The target, a DUF1653 domain-containing protein from Burkholderiaceae: MRQTHPSLFPIGSVLKHKKTGGFYQVIGLAKIEATLEMAYVYESRQTHDYWIRPQAEMEDGRFELAD

The starting binder, a nanobody: EVQLVESGGGLVQPGGSLRLSCAASGRKARYLFMAWYRQAPGKGRELVAGINRLGNTNYADSVKGRFTISRDNAKNTLYLQMNSLRPEDTAVYYCAASRAGWSNLAGVGESDYDYWGQGTLVTVSS

This is the structural model for those sequences.
């Protein structure tokens, strides 16, 4: 099954957090069961921790493509 | 090196149309957000329209219904279709781009763009 939910950051892309300088890789998007809202799953390139953040918050200008 | 190059400006009569293009080139020419700004003589630079990679748009009130922003993500090219042109649309039009991402375009300001073109002149005069 193909994912069809639009996401501003392509899955697999590497991002830089503009304020902190940290690098992260987008793993995918998932639905938050309680709210039915979409969230990003992403991995720190330094610590390898996985993080989750609501899509609207992830897409508020704090991240930029890092290549 | 990143470059934004505008084209399509010129002299046109009131009521006429022009289509502006902005070609993005360079190693990091993938942008999540792009916009057109304009600067008339003696005035500050103002937003005309913005668009993100998903096609969400916003427009200045003065151009809403007359101008259409669009982008071709595969060609990394930004467009502005300008219809029903008026003398007050006379300005240098600038292409701007950011690698940062906003899904809500209302909060994006001029300082959020990292890359700017050199501009293309549009003159609307009888």
């Amino acid at each position: 099954m193909r994912q069809t939910h639009p996401s501003l950051f392509p899955i697999g892309s590497v991002l830089k957090h503009k304020k902190t300088g940290g690098f992260y890789q987008v793993i995918g998007l998932a639905k938050i069961e309680a709210t039915l809202e979409m969230a990003y799953v992403y991995e720190s390139r330094q610590t390898h921790d996985y993080w989750i953040r609501p899509q609207a918050e992830m897409e508020d200008g704090r991240f930029e493509l890092a290549d | 090196e990143v470059q934004l190059v505008e084209s399509g400006g010129g002299l046109v009569q009131p009521g006429g149309s022009l289509r502006l293009s902005c070609a993005a080139s360079g190693r990091k020419a993938r942008y999540l957000f792009m916009a057109w700004y304009r600067q008339a003589p003696g005035k500050g630079r103002e937003l005309v329209a913005g668009i993100n990679r998903l096609g969400n748009t916003n427009y200045a009130d003065s151009v809403k219904g007359r101008f259409t922003i669009s982008r071709d993500n595969a060609k990394n090219t930004l467009y502005l279709q300008m219809n029903s042109l008026r003398p007050e649309d006379t300005a240098v039009y600038y292409c701007a781009a950011s690698r940062a991402g906003w899904s809500n375009l209302a909060g994006v300001g001029e300082s959020d763009y990292d890359y700017w073109g050199q501009g293309t002149l549009v003159t609307v005069s009888s």

Let us look at the site, numbering each chain sequentially rather than by an antibody scheme. The target presented two stretches. One was a largely nonpolar loop from Pro6 to Pro10, met by the binder's CDR1 and CDR2 loops. The other ran from Glu59 to Asp67, was rich in acidic residues, included a short strand from Phe63 to Leu65, and was met mainly by CDR3.

Each design was compared with the parent, meaning the best design up to that point. All structures and binding effects here were computed, and it would take experiments to confirm them.

## Design 1: G101Y

Gly101, in the binder's CDR3, made backbone-to-backbone hydrogen bonds with target Gly61 and Phe63. With tyrosine in its place, the design was predicted to bind far worse. No reliable binding pose emerged. Glycine lets two backbones approach closely, and a large ring probably did not fit that arrangement.

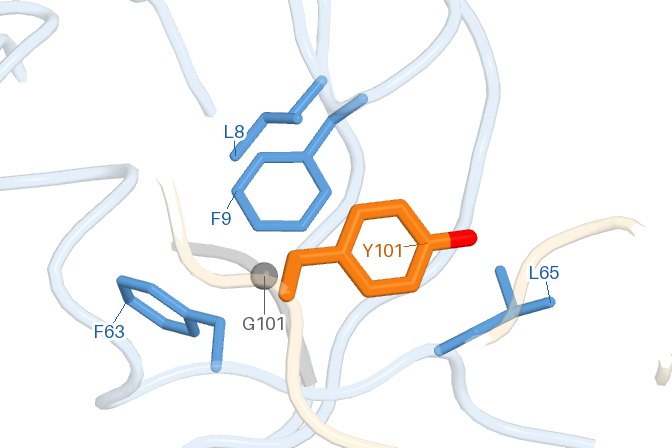
G101Y near target Leu8, Phe9, Phe63 and Leu65, with the old residue in gray, the new one in orange and the target in blue. Here and below, any dashes link polar atoms that lie close in one sampled model; the description keeps to bonds found in a majority of the models.

## Design 2: L54N

In CDR2, asparagine replaced Leu54, which lay against target Pro6, Ser7 and Leu8. The substitution was predicted to be strongly deleterious, and the binder's placement became uncertain. Asparagine is close to leucine in size but polar, so this patch likely preferred a hydrocarbon partner.

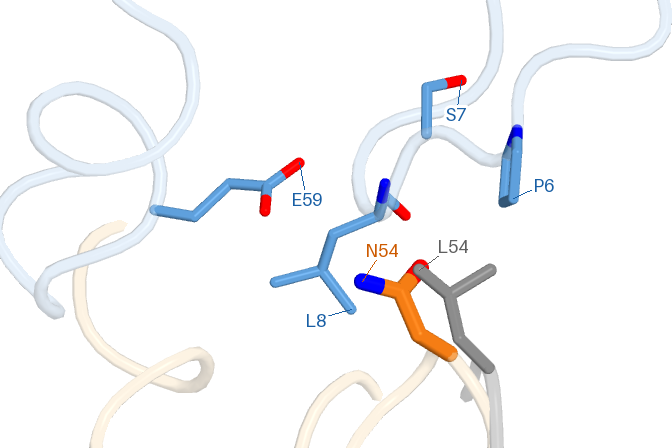
L54N laid onto the parent's pose, beside target Pro6, Ser7, Leu8 and Glu59.

## Design 3: R53Q and G101N

Binder Arg53, in CDR2, hydrogen-bonded to the backbone of target Ser7 and Leu8 and rested on Leu8 and Pro10. It became glutamine, while Gly101, the partner of target Gly61 and Phe63, became asparagine. This design scored far below the parent and gave no dependable pose. Design 1 made the lost glycine a suspect, but the two effects could not be separated.

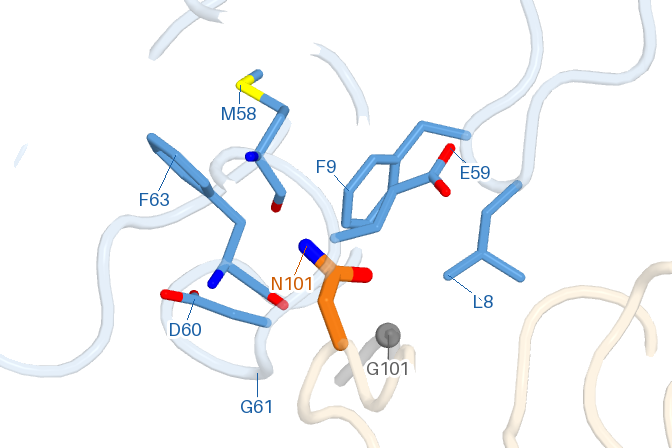
G101N laid onto the parent's pose, among target residues including Leu8, Phe9, Gly61 and Phe63.

## Design 4: N52M and L54V

Here CDR2 received methionine for Asn52, which touched target Leu8, and valine for Leu54, which covered target Pro6 to Leu8. The modelled interaction got much weaker. New contacts could not be assigned with confidence. Both replacements were nonpolar, which suggested that shape mattered here as well as hydrophobicity.

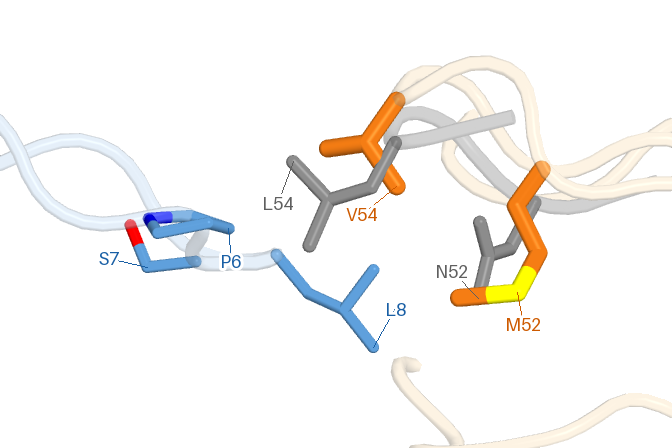
N52M and L54V beside target Pro6, Ser7 and Leu8.

## Design 5: R30V and N52V

Valines replaced Arg30 in CDR1, which leaned on target Leu65, and Asn52, the neighbor of target Leu8. Predicted binding was far worse, with no well-defined pose. A short, branched side chain may have lacked the reach of arginine or disturbed CDR2, though neither substitution was tested alone.

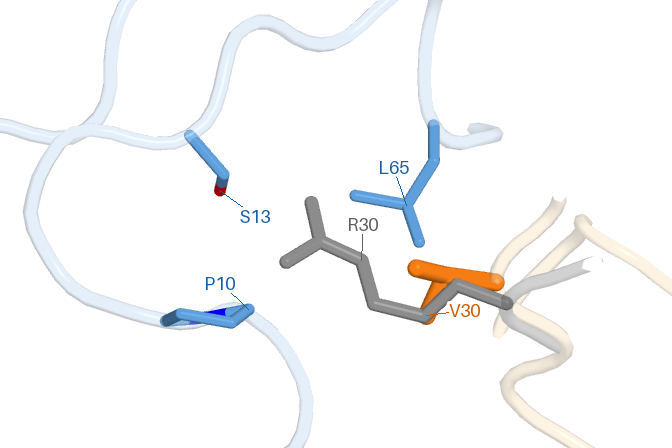
R30V with target Pro10, Ser13 and Leu65.

## Design 6: R30Y and A100H

Binder Arg30, beside target Leu65, now became tyrosine, and CDR3's Ala100, which sat against target Glu64, became histidine. The pair scored below the parent. Either ring might have crowded the target's strand, but the pose was too uncertain to tell.

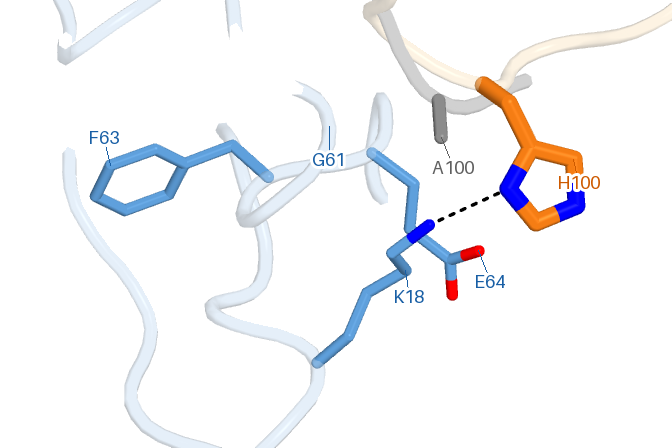
A100H with target Lys18, Gly61, Phe63 and Glu64.

## Design 7: F33V

Phe33, in CDR1, had no consistent contact with the target. Shrinking it to valine was predicted to be beneficial, and this design became the parent.

Val33 made no consistent contact either, but the interface shifted. Binder Tyr31 met target Pro10, and binder Arg99 settled against target Glu64 in a salt bridge. Meanwhile, binder Arg30 lost its packing with target Leu65, and binder Leu32 drew back from target Phe9 and Leu65. The benefit was presumably indirect, through the way the loops sat.

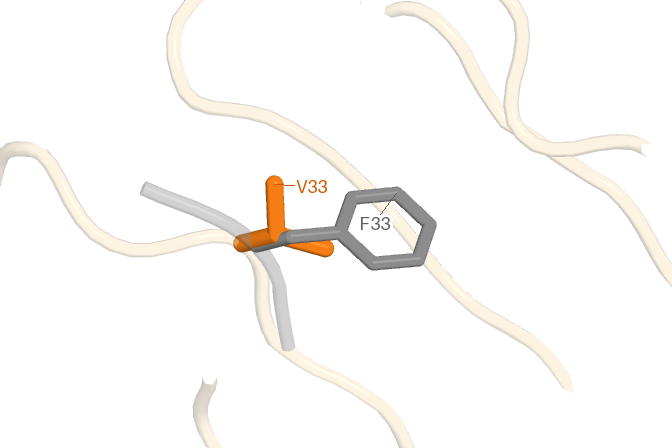
F33V, with no target residue close enough to be drawn.

## Design 8: L32F and S103H

In the new parent, CDR1's Leu32 only grazed target Leu65, and CDR3's Ser103 shared a backbone hydrogen bond with target Glu59. With phenylalanine and histidine in their respective places, the modelled interaction got weaker. Yet Phe32 rested against Leu65, and His103 kept the backbone bond while adding hydrogen bonding to Glu59. The contacts did not explain the loss.

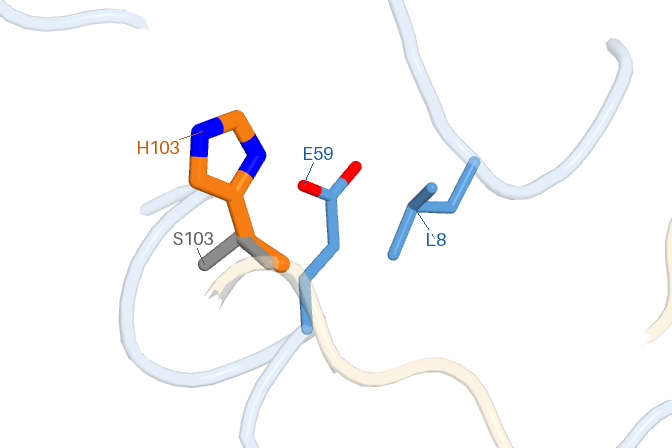
S103H near target Leu8 and Glu59.

## Design 9: Y31L and S98T

Leucine replaced CDR1's Tyr31, which lay on target Pro10, and threonine replaced CDR3's Ser98, which had no lasting target contact. This design scored above the parent, so both substitutions were carried forward with F33V.

Neither new residue engaged the target steadily. However, binder Arg30 regained target Leu65 and binder Leu32 regained target Phe9 and Leu65, while binder Arg99 gave up its packing and salt bridge with target Glu64. Restored nonpolar packing may have outweighed that loss, although the credit belonged to the pair.

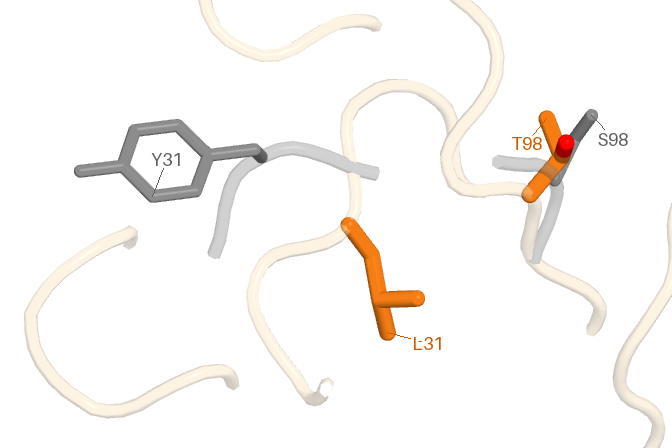
Y31L and S98T, with the old binder laid onto the new pose and no target residue near enough to be drawn.

## Design 10: S103D

Binder Ser103 lay against target Glu59, their backbones hydrogen-bonded. Aspartate here was predicted to be highly deleterious and left no trustworthy pose. The likely reason was repulsion, since it brought a negative charge toward target Glu59 and Asp60.

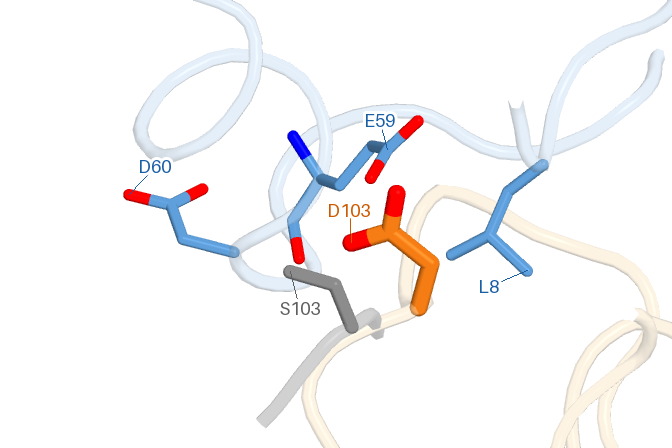
S103D laid onto the parent's pose, near target Leu8, Glu59 and Asp60.

## Design 11: G101Y

Tyrosine was placed at position 101 of the current parent, whose glycine still bonded to the backbone of target Gly61 and Phe63. The design scored far below the parent, again without a reliable pose. The substitutions gathered since Design 1 had apparently made no room for the ring.

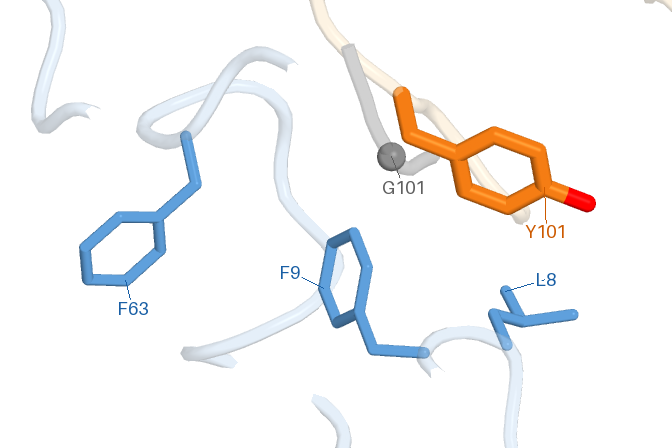
G101Y beside target Leu8, Phe9 and Phe63.

## Design 12: D114N

Asp114, in CDR3, held its negative charge close to that of target Glu64. Changing it to uncharged asparagine was predicted to be neutral, and the parent was kept. Asn114 only brushed Glu64. Perhaps the repulsion had been mild, as it often is between charges exposed to water.

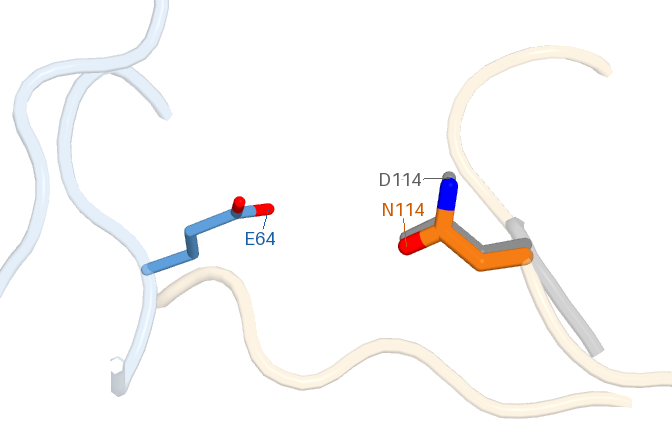
D114N next to target Glu64.

## Design 13: R53S and L54I

Binder Arg53 and Leu54 together contacted target Pro6, Ser7, Leu8 and Pro10, with the arginine hydrogen-bonding to the loop's backbone. They became serine and isoleucine. The design scored about level with the parent and was not carried forward.

Ser53 hardly reached target Leu8, and Ile54 packed against Leu8 alone. The arginine's hydrogen bonds thus seemed dispensable, at least with a large nonpolar neighbor, though opposing effects could have cancelled.

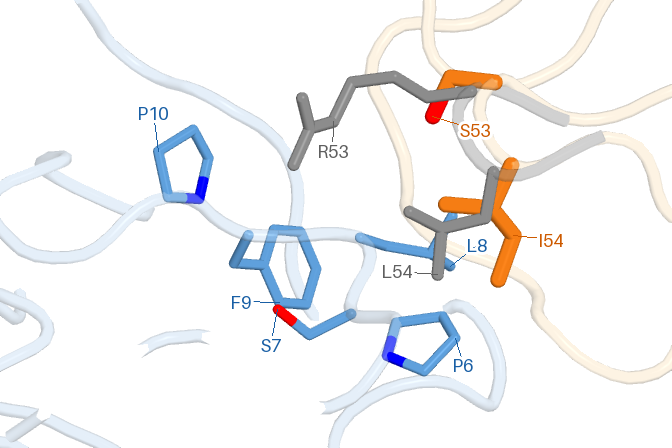
R53S and L54I along the target loop from Pro6 to Pro10.

## Design 14: R53K and R99K

Lysines replaced Arg53, bonded to target Ser7 and Leu8, and CDR3's Arg99, which lay on target Leu65 and hydrogen-bonded to the backbone of Leu65 and Asp67. The modelled interaction became much weaker.

Lys53 just skimmed Leu8, and Lys99 kept only its backbone-to-backbone bond with Leu65. Positive charge alone was evidently not enough. Since Design 13 had tolerated losing Arg53, the missing guanidinium group at position 99 was a plausible cause, though it was not isolated.

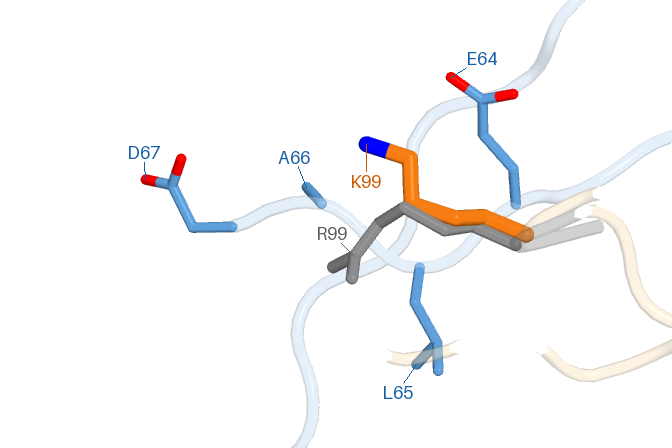
R99K beside target Glu64, Leu65, Ala66 and Asp67.

## Design 15: W102Q

Trp102, in CDR3, lay across target Asp60 and Gly61. With glutamine there, the design was predicted to bind much worse. Gln102 still met Asp60 but no longer Gly61. A glycine leaves the backbone exposed, and a broad, flat ring probably covered that surface better than a flexible amide side chain could.

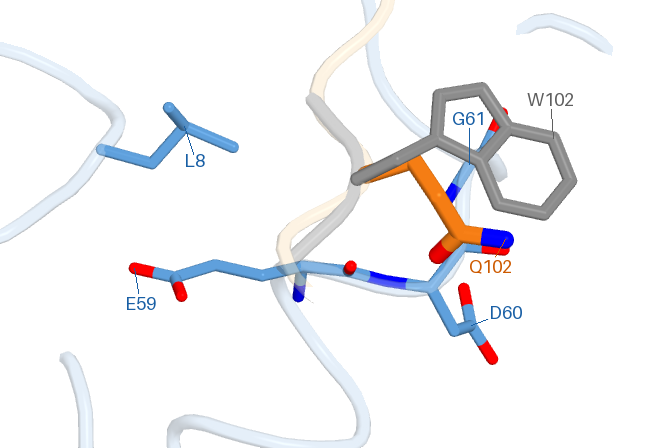
W102Q with target Leu8, Glu59, Asp60 and Gly61.

## Design 16: L54G and G101I

Binder Leu54, against target Pro6 to Leu8, became glycine, and Gly101, bonded to target Gly61 and Phe63, became isoleucine. Together they were predicted to be strongly deleterious.

Ile101 kept the backbone bonds and nestled among target Leu8, Phe9, Leu15, Glu59 and Phe63. But Gly54 scarcely touched target Leu8, binder Leu32 and Asn52 lost target Phe9 and Leu8 respectively, and binder Arg53 lost its bond to target Ser7. A side chain could therefore be modelled at position 101, but its bulk, the missing leucine, or both may have loosened the hold on the nonpolar loop.

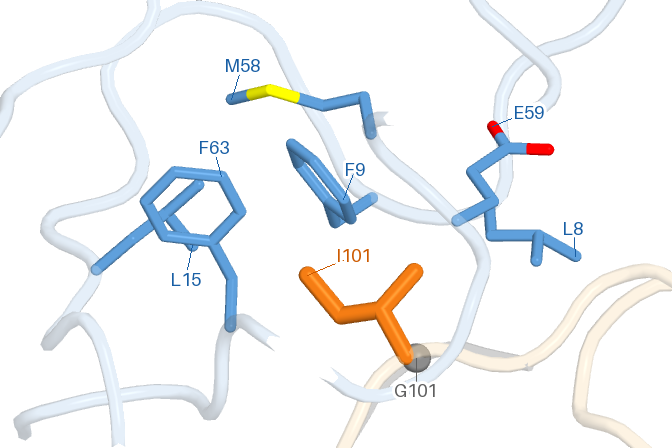
G101I among target Leu8, Phe9, Leu15, Met58, Glu59 and Phe63.

## What the predictions favored

The best design overall was Design 9, carrying Y31L, F33V and S98T. It was predicted to bind far better than the start, with a confidently modelled interface.

Its sequence: EVQLVESGGGLVQPGGSLRLSCAASGRKARLLVMAWYRQAPGKGRELVAGINRLGNTNYADSVKGRFTISRDNAKNTLYLQMNSLRPEDTAVYYCAATRAGWSNLAGVGESDYDYWGQGTLVTVSS

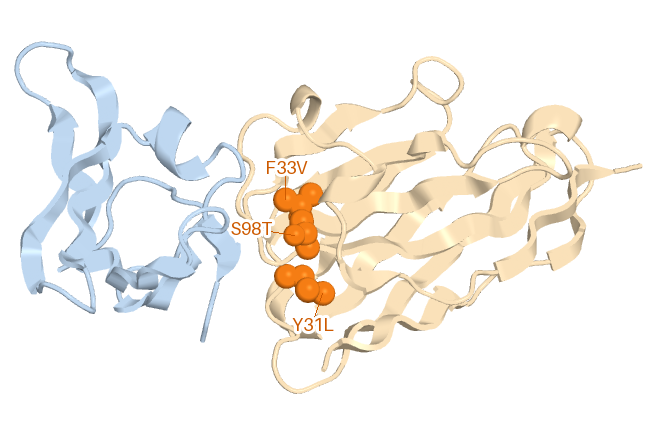
The final complex, with the target in pale blue, the binder in pale orange, and the Y31L, F33V and S98T side chains as orange spheres.

So what did this target want? The predicted gains came with Val33 and the pair Leu31 and Thr98, which lacked steady target contact and probably helped position the loops. Along the acidic stretch, CDR3 carried the interface, with Arg99, Gly101 and Ser103 pairing with the target's backbone. The predictions favored glycine at 101, a broad aromatic ring at 102, a small uncharged residue at 103 and, less certainly, arginine at 99 and alanine at 100.

On the nonpolar side, they favored leucine or perhaps isoleucine at binder position 54, while position 53 appeared more forgiving. Binder Arg30, Leu32 and Asn52 together covered target Leu8 to Pro10 and Leu65 and seemed worth keeping, although they were only changed in paired substitutions. The things to avoid, by these predictions, were bulk at 101, a polar residue at 54, loss of the ring at 102 and a negative charge at 103.